Interviewer: A tryptophan lies on a strand of our target, an Agenet domain-containing protein, at the site facing a 73-residue minibinder.

The target is: MTGFEPDTELVSRLSLPSHVVVLVDGRWYRGWLIGREHEETGWTGTVQYEGDDGTERTERLPANRIALPESHRPTERAS

The starting binder is: SALGISVEEVRRLQADAFRSYMRRKRTIEALERRAGGRQAELLRRIKRRLLADKRALMEELYDLEAEVLAAEQ

Here is the predicted structure of the unmutated complex.
Amino acid sequence: MTGFEPDTELVSRLSLPSHVVVLVDGRWYRGWLIGREHEETGWTGTVQYEGDDGTERTERLPANRIALPESHRPTERAS
Amino acid sequence: SALGISVEEVRRLQADAFRSYMRRKRTIEALERRAGGRQAELLRRIKRRLLADKRALMEELYDLEAEVLAAEQ
């Protein structure tokens, strides 16, 4: 019963590159996981996604902001 | 219905398209760092076109994934 808990180990298991969804500013966007690093606070992923303004962004995000595409629809508001 | 393709095959197409885009983008950026003036401006235009083409292709590939997933259900 963990529907609202992120899978913090997902980032360590995905092949690179992998299609993901990323949580930014309260919304889920399509993106691509292109790198990862294990830090003292946990896994982080380097993701590329396009923001609402159409710009391509590359950011490092904590693993709890990264999920499989089937978990969240693009543009879904976070609950 | 007809012989279908798998979600795994579609996701491979997506990843291949993404890798191709990144390779071309990195090549253009490397040339851009060496270029000046008009050449750099043209390379930036090519890079914008590359992003637009990637965006259009990926939307089609995402639609294909959705169709394949729906057919599996």

What surrounds that tryptophan?

Designer: Target W32 meets Q14, A15 and F18 from the binder's first helix, and M58 and Y62 from its second. Elsewhere, basic binder residues pair with target E50, E56 and E70. All structures and effects here come from structure prediction, with no binding measured. Each mutant is compared with the reference, the best design so far.

Interviewer: What do R19M and L57V do together?

Designer: Predicted affinity rises, and this mutant becomes the reference. On the first helix, methionine rests against target P17 as arginine did, while position 57, on the second, has no lasting target contact either way. An uncharged side chain may suit the proline ring better, but neither edit can be credited alone.

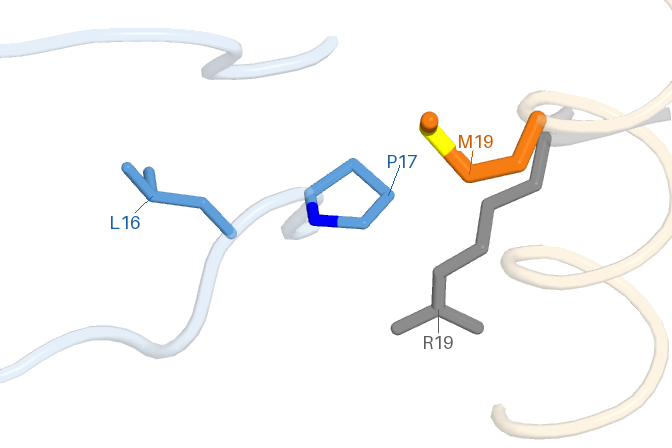
R19M beside target L16 and P17, with the old side chain gray, the new one orange and target residues blue. In every panel, a dashed line is a polar contact in that particular model; the text goes by what most predictions agree on, which may be fewer bonds.

Interviewer: And Q14W, on the first helix?

Designer: It is expected to hurt badly. Glutamine lies against target W32, whereas the mutant has no reliable placement on the target. Tryptophan may be too bulky here, though there are no new contacts to check that against.

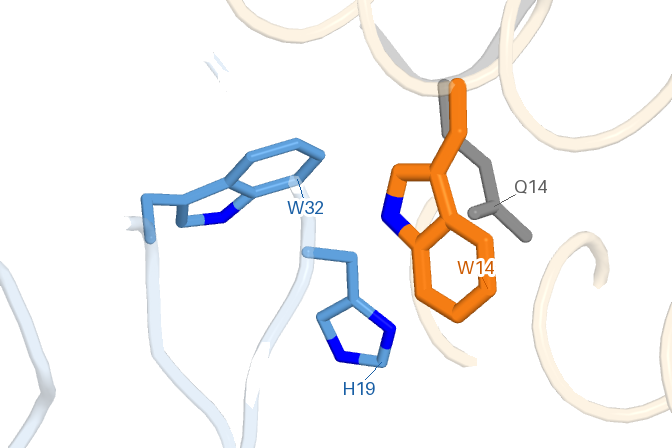
Q14W with target H19 and W32.

Interviewer: What about F18L, a turn along?

Designer: Predicted affinity falls sharply. Phenylalanine nestles among target P17, W32, I34 and Q48, and with leucine the binding arrangement becomes uncertain. Leucine is also hydrophobic, so the broad, flat ring probably matters.

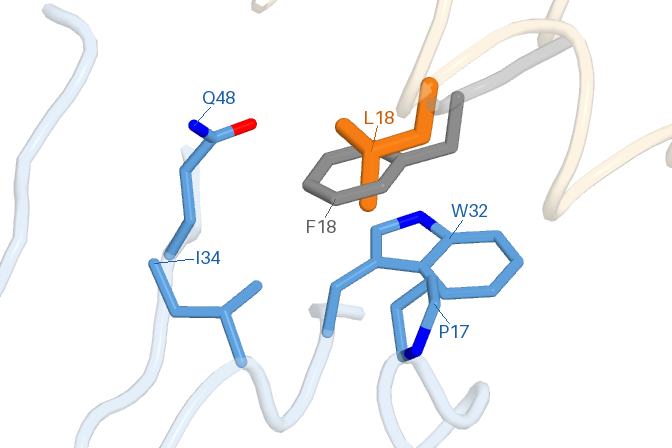
F18L among target P17, W32, I34 and Q48.

Interviewer: How does Q14F fare with M22R, on the same helix?

Designer: The pair is strongly disfavored by the calculation. F14 reaches target H19 as well as W32. M22 only grazes target Q48, and R22 grazes both that and I34. Binder E59 gains a salt bridge to target R30, but binder Y62 loses its hydrogen bond to W32. The new ring may crowd that area, although R22 could share the blame.

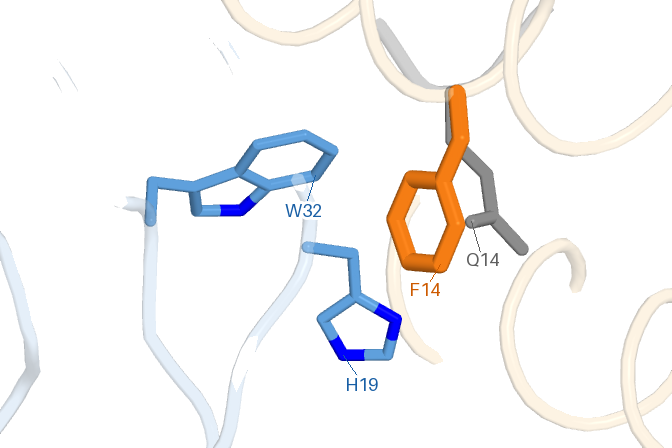
Q14F beside target H19 and W32.

Interviewer: And Q14A?

Designer: Predicted affinity is essentially unchanged, so the reference stays. Alanine still touches target W32, suggesting that glutamine's amide is dispensable. Binder E65 gains a hydrogen bond to target H19 and binder L69 meets target E70, but E65 also approaches E70's like charge. These shifts may offset each other.

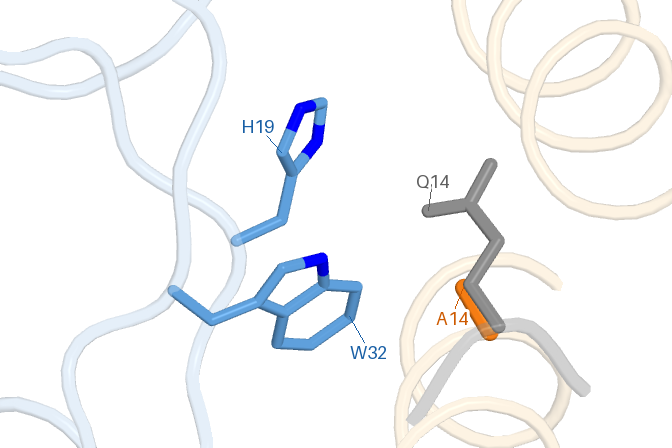
Q14A with target H19 and W32.

Interviewer: What happens with Y21N, further along the first helix?

Designer: It is predicted to impair binding. Tyrosine lies against target E56 and hydrogen-bonds to it, while asparagine, probably too short, makes no consistent contact. Binder K54 also trades its salt bridge with target E50 for a hydrogen bond to Q48.

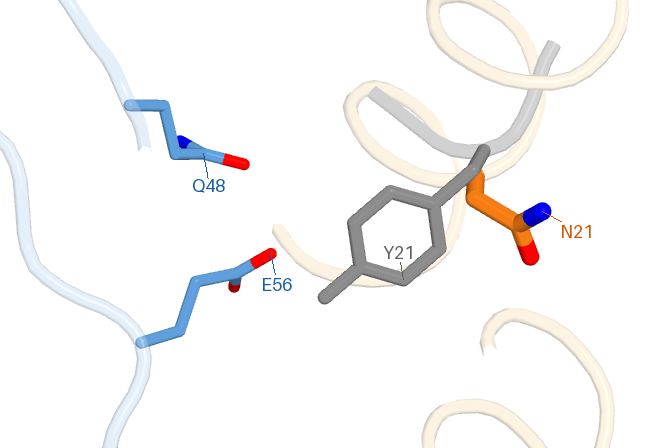
Y21N near target Q48 and E56.

Interviewer: And Y62D, on the second helix?

Designer: The predicted effect is negative. Tyrosine sits against target H19 and R30 and hydrogen-bonds to W32. Aspartate only brushes H19 and R30, and binder K54 loses its salt bridge to target E56. A negative charge near arginine apparently cannot replace the ring's reach.

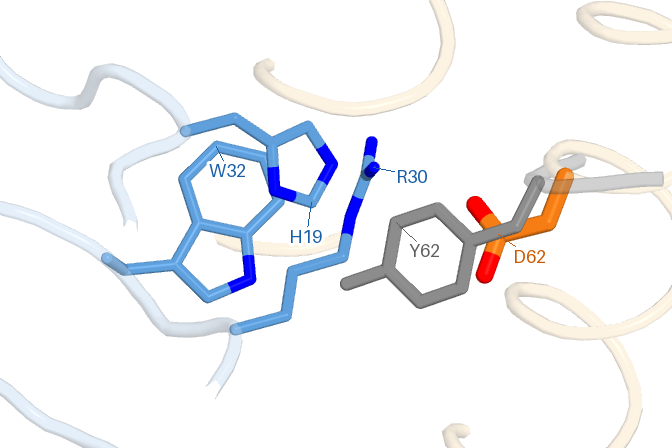
Y62D with target H19, R30 and W32.

Interviewer: What does F18M do?

Designer: It is expected to hurt greatly. The ring's fit against target P17, W32, I34 and Q48 gives way to a complex that cannot be modelled with confidence. Flexible methionine, like leucine, seems a poor substitute for a rigid aromatic surface.

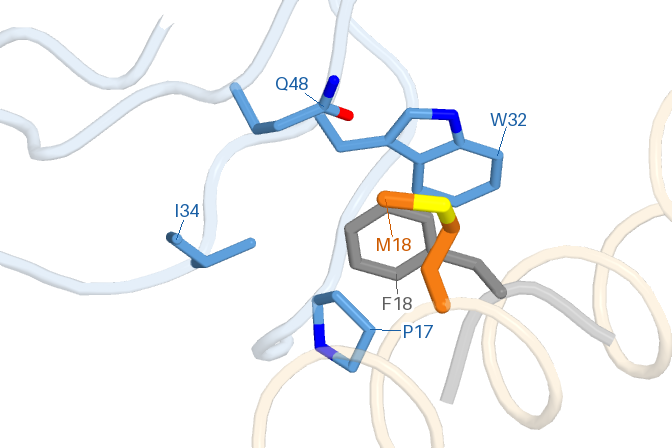
F18M among target P17, W32, I34 and Q48.

Interviewer: How about Q14L?

Designer: It is predicted to improve binding and joins the reference. Leucine keeps the contact with target W32, and binder E65 gains a hydrogen bond to target H19. Alanine brings that bond too, without a net benefit, so leucine's advantage plausibly lies in offering more nonpolar surface without an aromatic ring's bulk.

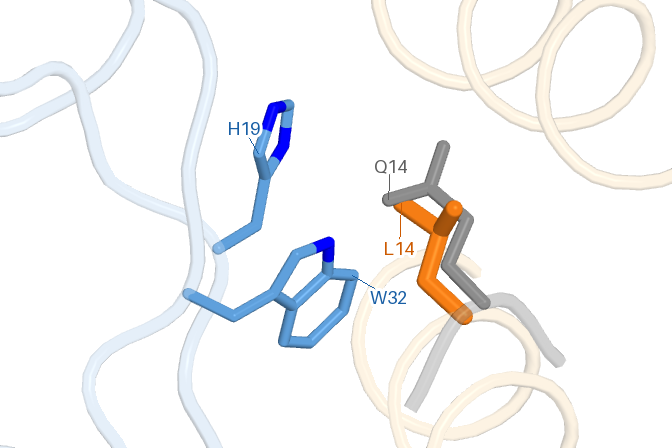
Q14L beside target H19 and W32.

Interviewer: What about R55N, on the second helix?

Designer: Predicted affinity falls. Arginine forms a salt bridge with target E50 and a hydrogen bond to the backbone of G54. Asparagine scarcely reaches E50, and binder K54 loses its own bridge to that glutamate. Both length and positive charge appear useful here.

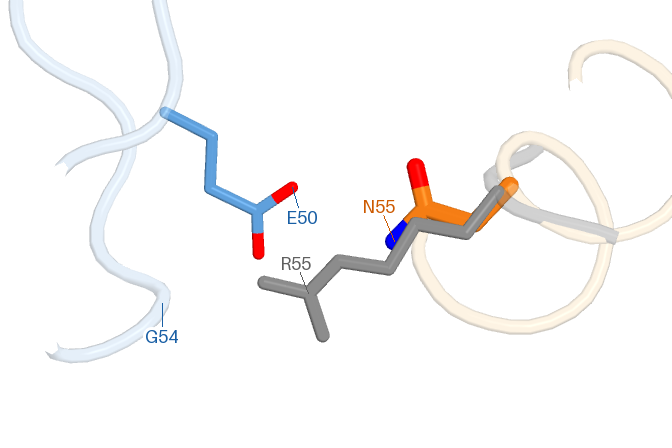
R55N with target E50 and G54.

Interviewer: And I46R, earlier in that helix?

Designer: It is favored by the calculation and is carried forward. Neither isoleucine nor arginine keeps in touch with the target, so the contacts do not explain the gain.

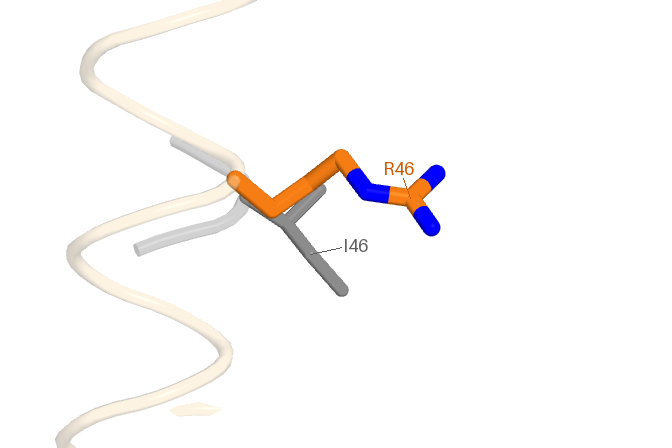
I46R, with no target residue close enough to be drawn.

Interviewer: What comes of L69D, near the binder's end?

Designer: The predicted effect is strongly negative. Leucine leans on target E70, and aspartate loses that contact. Repulsion between the carboxylates is a plausible cause, along with the loss of nonpolar surface.

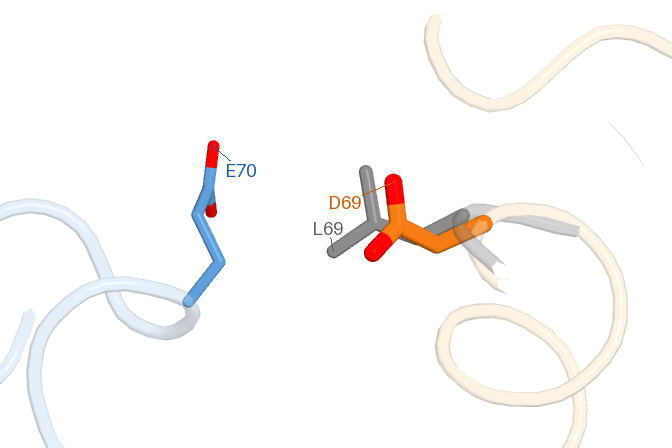
L69D near target E70.

Interviewer: How do F18I and Y62R behave together?

Designer: Predicted affinity falls steeply. The edits remove the ring covering target P17, W32, I34 and Q48 and the one meeting H19, R30 and W32, and no dependable bound structure emerges. Their shares cannot be separated, although the other F18 mutants suggest that losing phenylalanine could be enough.

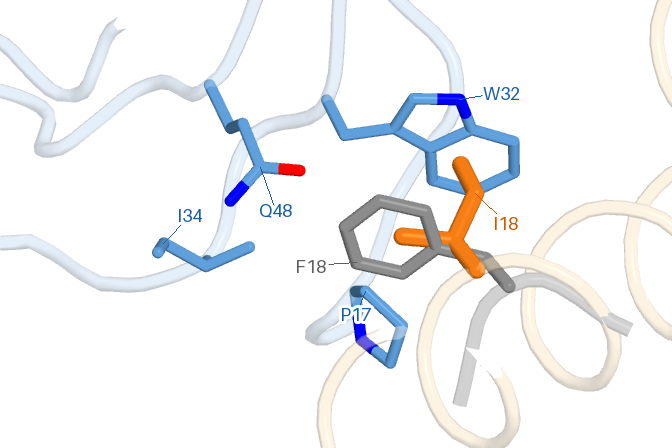
F18I laid onto the earlier design's pose, with target P17, W32, I34 and Q48.

Interviewer: And L14Q with A40G?

Designer: That combination is expected to hurt. Glutamine touches target W32 as leucine does, and position 40, on the second helix, holds no target contact before or after. Binder A15 now meets W32, while binder L69 leaves target E70. The result fits a preference for leucine at 14, but glycine may also loosen the helix.

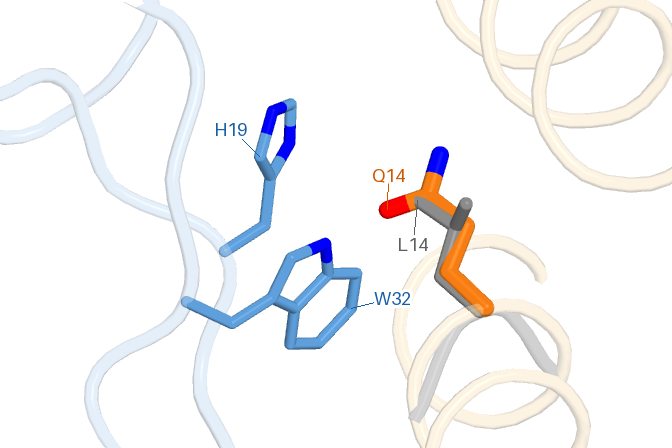
L14Q with target H19 and W32.

Interviewer: What does E65V do on the second helix?

Designer: It is predicted to impair binding severely. Glutamate hydrogen-bonds to target H19, whereas valine merely skims target E70. Binder Y62 also loses its hydrogen bond to target W32, and a new salt bridge from binder E59 to target R30 apparently cannot compensate. E65 may help hold this region in register.

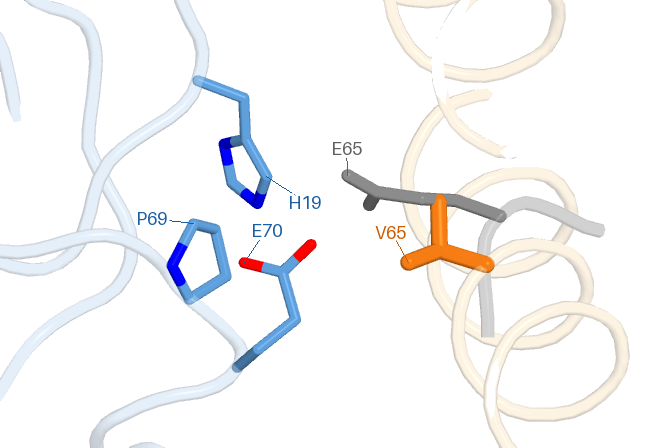
E65V near target H19, P69 and E70.

Interviewer: And A15V, on the first helix?

Designer: It is heavily disfavored by the calculation. In the reference, alanine sits against target P17, and valine reaches W32 too. Binder R55 gains packing against target E50, and binder Y62 switches its hydrogen bond from target W32 to H19. Meanwhile, binder K54 and E65 lose their links to target E56 and H19, respectively. The branched side chain probably wedges the interface out of alignment.

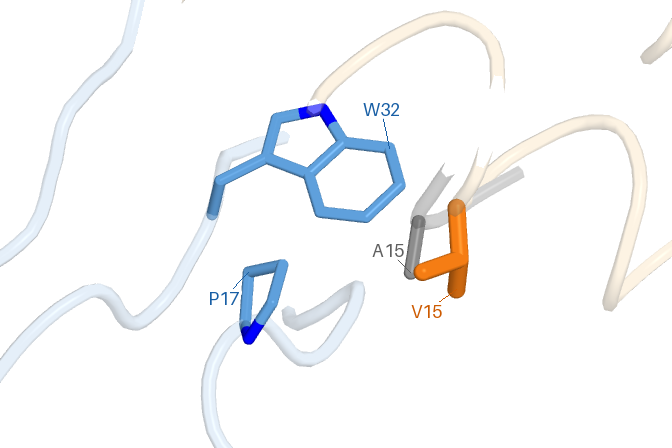
A15V beside target P17 and W32.

Interviewer: Which design ranks highest overall?

Designer: The one carrying Q14L, R19M, I46R and L57V. Its predicted binding is far better than the starting binder's, and its interface is modelled with confidence.

Its sequence is: SALGISVEEVRRLLADAFMSYMRRKRTIEALERRAGGRQAELLRRRKRRLLADKRAVMEELYDLEAEVLAAEQ

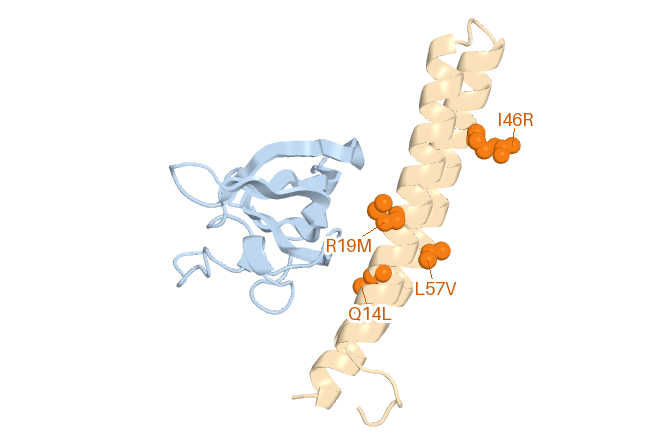
The whole final complex, with the target pale blue, the binder pale orange and side chains that differ from the start as orange spheres.

Interviewer: What does this target want from a binder?

Designer: The predictions favor a closely fitted nonpolar core over target W32 and P17: phenylalanine at binder position 18, leucine at 14 and a small alanine at 15. Binder M19, M22 and M58 add packing, though their individual worth is unresolved.

Around that core, they favor tyrosines at 21 and 62 that both pack and hydrogen-bond, glutamate at 65 for target H19, and leucine at 69 against target E70. Long, basic side chains at 11, 25, 54 and 55 meet the target's glutamates, with only 55 probed directly. Arginine at 46 is favored without an evident contact.

They argue against aromatic bulk at 14, valine at 15, nonaromatic replacements at 18, short polar residues at 21, 55 or 62, valine at 65, and aspartate at 69.